# Mutating an antibody Fv against a Ryr domain protein

The target is a ryanodine receptor Ryr domain-containing protein from Hyphomonadaceae.

Target sequence: MDDAKLTAIARTVHEAMRGWVKAHDGTATPAWANAPKWMKDSSRESVLFAINNPDAPHSAQHDQWMEQKKRDGWTFGKTKDADKKTHPMLIPYDELPEFEQRKDAIVKALALSLSKPL

Starting Fv: VH: EVQLQQSGPGLVKPSQTLSLTCAISGDSVDSLFIDWNWIRQSPSRGLEWLGRTYFRYKGDNDYAVSVKSRITINPDTSKNQFSLQLNSVTPEDTAVYYCARRLLLRISFSDFDGMNVWGQGTMVTVSS VL: QAVVTQPASVSGSPGQSITISCTGTSSDVGDLGDVSWYQQHPGKAPKLIIYEVSKQPSGISYRFSGSKSGNTASLTISGLQAEDEANYYCSSNSYLISFGGGTKVTVL

All complexes here are modeled, and the binding outcomes are predictions drawn from them, not measurements.

## The site

Numbering runs sequentially along each chain, with antibody residues marked heavy or light. Heavy CDR-H3 lies against the target's helices, while CDR-H2 meets loop residues around target Lys78 and Pro88. Acidic side chains from both antibody chains surround target Lys80, and light CDR-L2 sits beside target Trp38.

Each mutant is compared with the baseline, the best design so far.

## Light Tyr95Asp

Predicted affinity holds about level with light Tyr95Asp, and the baseline stays. Packing against target Asp81 gives way to two neighboring negative charges in an apparently tolerated arrangement.

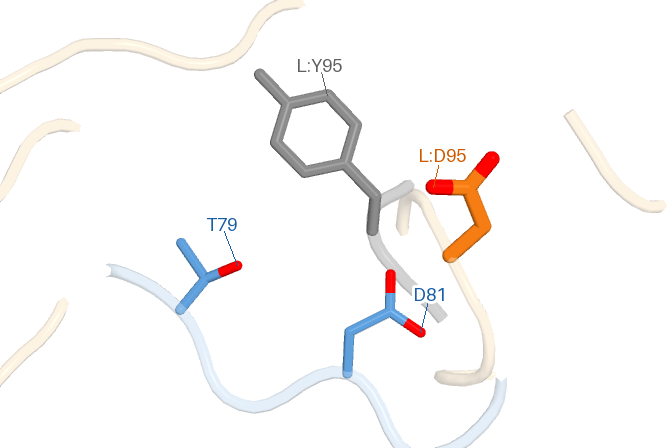
Light Tyr95Asp near target Thr79 and Asp81, with the old side chain gray, the new one orange and target residues blue. Dashes in these pictures mark polar contacts in a single prediction; a bond that most other predictions lack is treated as absent in the text.

## Light Asp31Gly

Predicted affinity falls with light Asp31Gly. The aspartate only grazes target Asp83, but the mutant loses light Asp34's salt bridge to target Lys80 and heavy Arg101's hydrogen bond to target Thr27. Glycine may act indirectly by loosening CDR-L1.

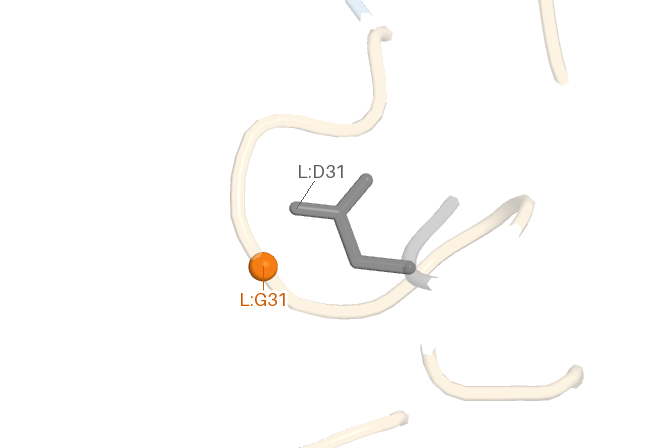
Light Asp31Gly, with the old binder overlaid on the new pose and no target residue close enough to draw.

## Heavy Tyr57Arg and Ser108Leu, light Ser94Gly

Predicted affinity rises sharply, and this triple mutant becomes the baseline. Where heavy Ser108 touched target Ser42, leucine reaches target Val13, Met17, Ser43, Ser46 and Val107. Heavy Arg57 gives up tyrosine's packing and hydrogen bonds around target Lys78 and Pro88, and light Gly94 makes only glancing contact. Filling a partly hydrophobic pocket with leucine plausibly explains the gain, although no mutation is tested alone.

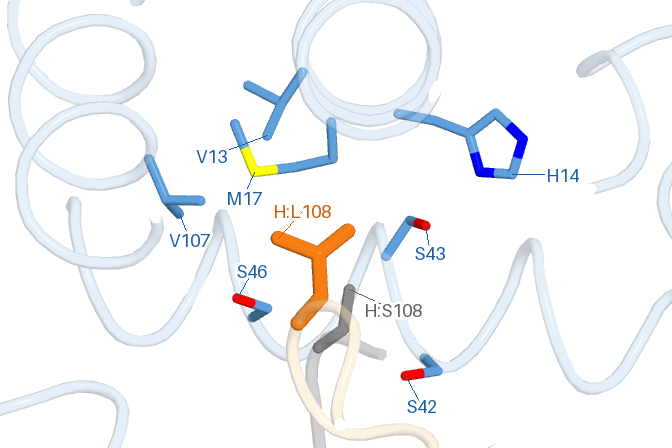
Heavy Ser108Leu among target Val13, Met17, Ser43, Ser46 and Val107.

## Heavy Asp113Glu, light Gly94Ala

This pair brings a large decrease in predicted affinity. Heavy Glu113 still pairs with target Lys80, and light Ala94 remains marginal. Heavy Arg106 loses its packing against target His62, but the contacts hardly explain so large a drop.

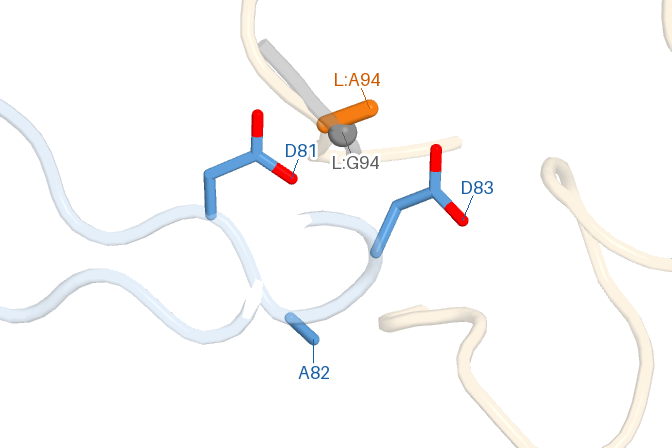
Light Gly94Ala near target Asp81, Ala82 and Asp83.

## Heavy Ser110Met and Asp113Tyr, light Lys55Glu

Predicted affinity falls steeply, and the mutant cannot be placed reliably on the target. In the baseline, heavy Ser110's backbone hydrogen-bonds to target Ser42, heavy Asp113 pairs with target Lys80, and light Lys55 rests on target Trp38. Added bulk or the missing heavy-chain charge could be responsible.

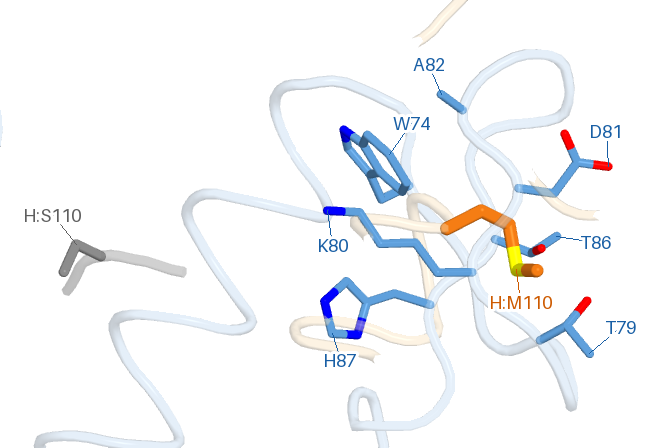
Heavy Ser110Met overlaid on the earlier design's pose, with target Trp74, Lys80 and His87.

## Heavy Asp111Tyr, light Asp34Gly

For this double mutant, predicted affinity decreases greatly and the binding geometry is uncertain. Heavy Asp111 hydrogen-bonds to target Trp65 and pairs with target Lys69, whereas light Asp34 only brushes target Ala82. Losing the heavy-chain carboxylate is a likely but unisolated cause.

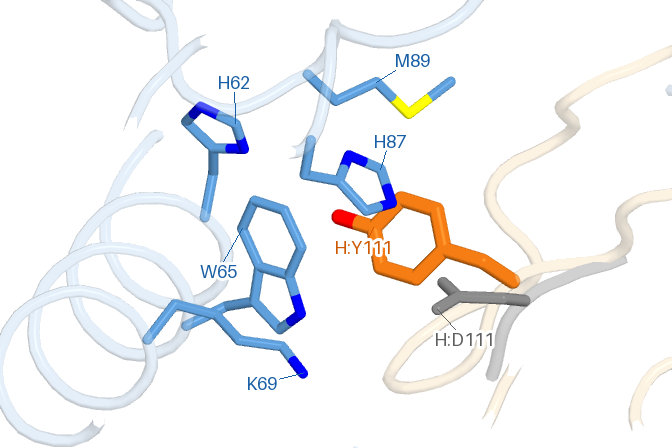
Heavy Asp111Tyr with target Trp65, Lys69 and His87.

## Light Leu32Gly and Ser54Asp

Predicted affinity increases, so both mutations enter the baseline. Light residue 32 shifts from grazing target Asp83 to grazing target Ala82, and light residue 54 has no persistent contact before or after. Direct contacts leave this gain unexplained.

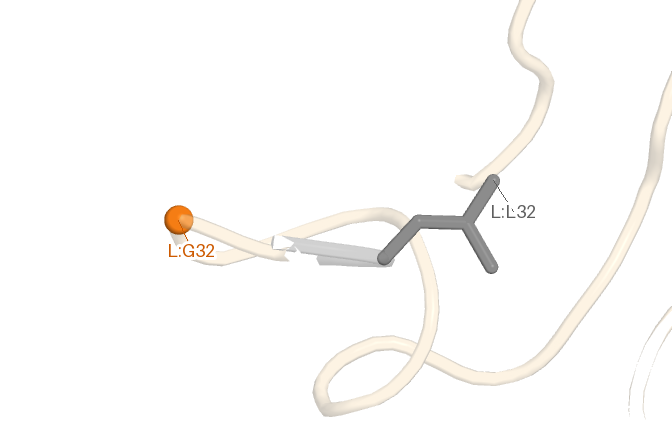
Light Leu32Gly, with the old binder overlaid on the new pose and no target residue within drawing range.

## Light Lys55Ala

With light Lys55Ala, predicted affinity rises, and the mutation is carried forward. Lysine lay against target Trp38, while alanine meets target Pro36. CDR-H3 contacts also shift: heavy Leu104 gains target His87, heavy Leu105 gains target Phe99, and heavy Leu108 trades target Met17 for His14. The smaller side chain may let the Fv settle more comfortably.

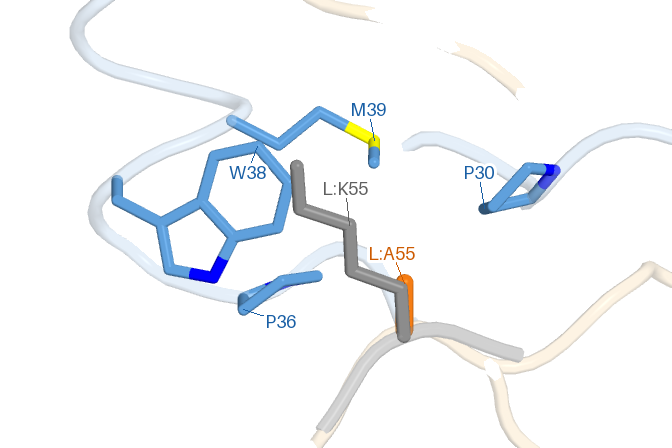
Light Lys55Ala near target Pro36 and Trp38, with the old binder overlaid on the new pose.

## Heavy Ile107Trp

Heavy Ile107Trp makes predicted affinity fall sharply. Isoleucine contacts target Met17 and Thr29, and tryptophan adds target His14, Arg18 and Met39. However, heavy Leu105, Leu108 and Phe112 each lose a contact, suggesting that the large ring displaces its neighbors. Touching more residues need not mean fitting better.

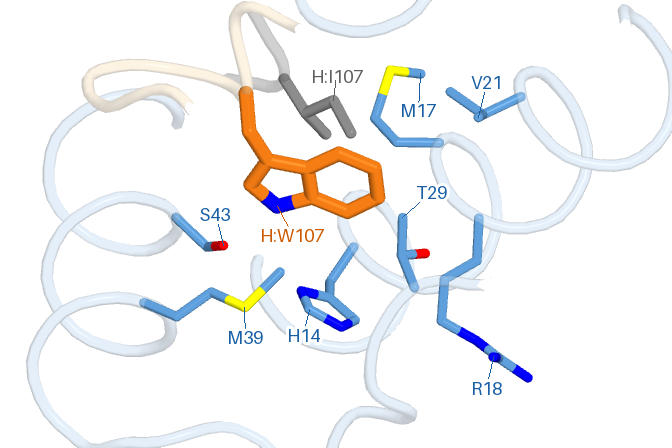
Heavy Ile107Trp among target His14, Met17, Arg18, Thr29 and Met39.

## Heavy Leu103Ser and Ile107Trp, light Tyr95Gly

A steep decrease in predicted affinity follows these mutations. Heavy Ser103 replaces packing on target Thr27 with a hydrogen bond to target Asp25, and light Gly95 loses a backbone hydrogen bond to target Asp81. Tryptophan again spreads across the helices while heavy Leu108 loses target Val13 and His14, consistent with crowding.

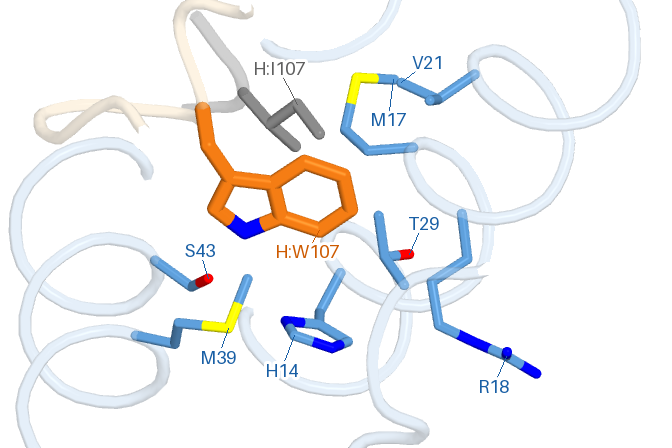
Heavy Ile107Trp beside target His14, Met17, Val21 and Met39.

## Heavy Leu105Ile and Ile107Trp

Predicted affinity falls far below the baseline. Heavy Ile105 lacks leucine's packing against target Val21 and Phe99, while heavy Trp107 hydrogen-bonds to target His14. Since tryptophan alone already causes a large fall, the separate cost of isoleucine is unknown.

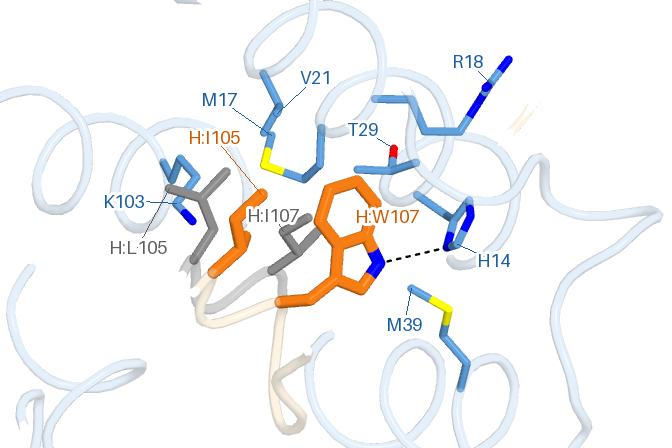
Heavy Ile107Trp and Leu105Ile with target His14, Val21, Thr29 and Lys103.

## Heavy Leu32Ile and Phe112Gly, light Ser27Thr

Here predicted affinity decreases greatly, with no dependable model of the complex. In the baseline, heavy Leu32 contacts target Pro97, heavy Phe112 covers target Thr27 and Thr29, and light Ser27 is peripheral. Replacing an aromatic ring with flexible glycine is the most drastic change and may unsettle CDR-H3.

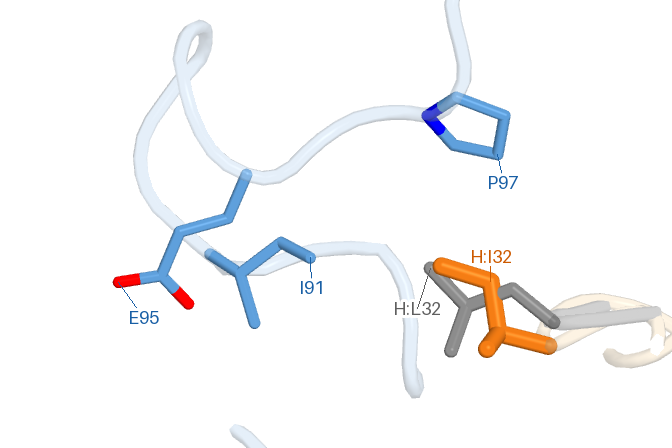
Heavy Leu32Ile overlaid on the earlier design's pose, near target Ile91, Glu95 and Pro97.

## Light Gly33Pro and Gln56Arg

Predicted affinity is essentially unchanged, and neither mutation is kept. Both positions had little or no contact; now light Pro33 touches target Asp83 and light Arg56 hydrogen-bonds to target Asn34. Losses elsewhere, including heavy Phe109's contact with target Phe49, may offset these additions.

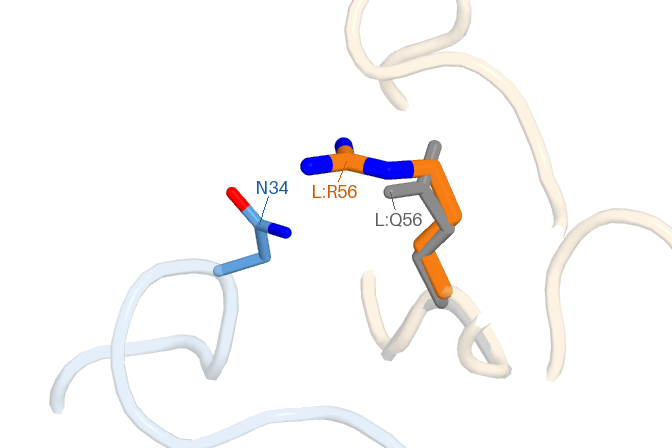
Light Gln56Arg beside target Asn34.

## Heavy Ile107Pro, Phe109Asp and Asp113Ala

This mutant shows a large fall in predicted affinity, and its placement is unresolved. Heavy Phe109 normally spans a broad surface including target Phe49, Gln61 and Trp65, which aspartate probably cannot cover. Proline also constrains the backbone, and alanine cannot form a salt bridge with target Lys80. Any of these could contribute.

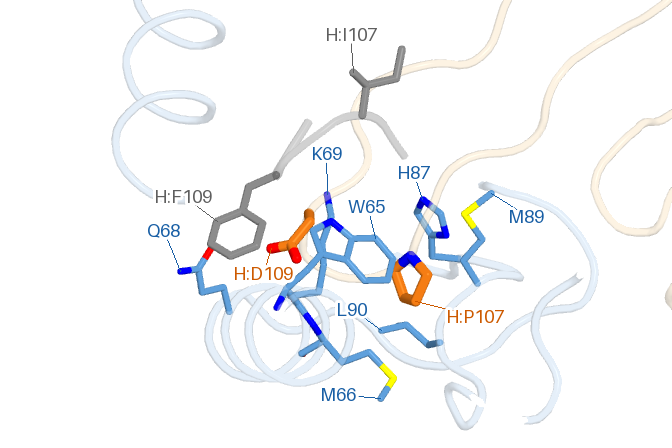
Heavy Phe109Asp and Ile107Pro overlaid on the earlier design's pose, with target Trp65, Gln68, Lys69 and Met89.

## Heavy Leu104Asn and Asn116Thr

Predicted affinity decreases with this pair. Heavy Asn104 loses leucine's packing against target Lys80, His87 and Pro88, and heavy Thr116 loses the hydrogen bond to target Thr27. Either loss could account for the result.

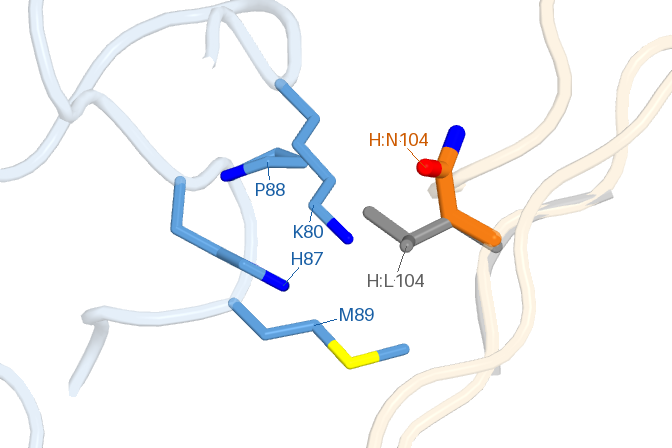
Heavy Leu104Asn near target Lys80, His87, Pro88 and Met89.

## Heavy Asp60Asn, light Asp54Trp and Pro57Tyr

With these mutations, predicted affinity falls. Heavy Asn60 reduces a salt bridge with target Lys78 to a hydrogen bond. Light Asp54 hydrogen-bonds to target Trp38 in the current baseline, whereas tryptophan only packs there. Light Tyr57 firms up a contact with target Ala28, apparently too little to compensate.

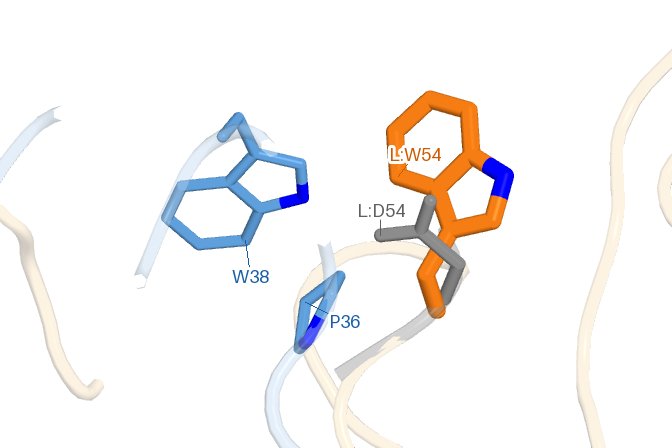
Light Asp54Trp beside target Pro36 and Trp38.

## The final design

The best design carries heavy Tyr57Arg and Ser108Leu with light Leu32Gly, Ser54Asp, Lys55Ala and Ser94Gly. Its predicted affinity is far above the starting Fv's. The interface is confidently modeled, with heavy Arg57 now pairing with target Glu95.

Final Fv: VH: EVQLQQSGPGLVKPSQTLSLTCAISGDSVDSLFIDWNWIRQSPSRGLEWLGRTYFRRKGDNDYAVSVKSRITINPDTSKNQFSLQLNSVTPEDTAVYYCARRLLLRILFSDFDGMNVWGQGTMVTVSS VL: QAVVTQPASVSGSPGQSITISCTGTSSDVGDGGDVSWYQQHPGKAPKLIIYEVDAQPSGISYRFSGSKSGNTASLTISGLQAEDEANYYCSSNGYLISFGGGTKVTVL

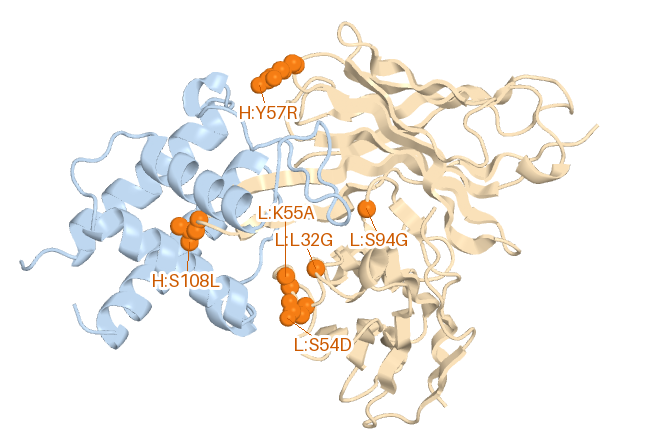
The final complex, with the target pale blue, the binder pale orange and side chains that differ from the start as orange spheres.

## What this target wants

The predictions favor a closely fitted, hydrophobic heavy CDR-H3: leucine at 108 near target Val13 and Val107, leucines at 104 and 105, isoleucine at 107, and phenylalanines at 109 and 112. Around it they favor complementary charges, with heavy Asp111, heavy Asp113 and light Glu52 at target Lys80, heavy Asp60 at target Lys78, and heavy Arg101 and Arg106 at target Asp25 and Asp104, respectively. Much of this rests on modeled contacts and combined mutations.

Single mutants support alanine over lysine at light 55, and argue against tryptophan at heavy 107 or glycine at light 31. More tentatively, the predictions disfavor making the hydrophobic CDR-H3 positions polar or replacing that loop's contacting aspartates.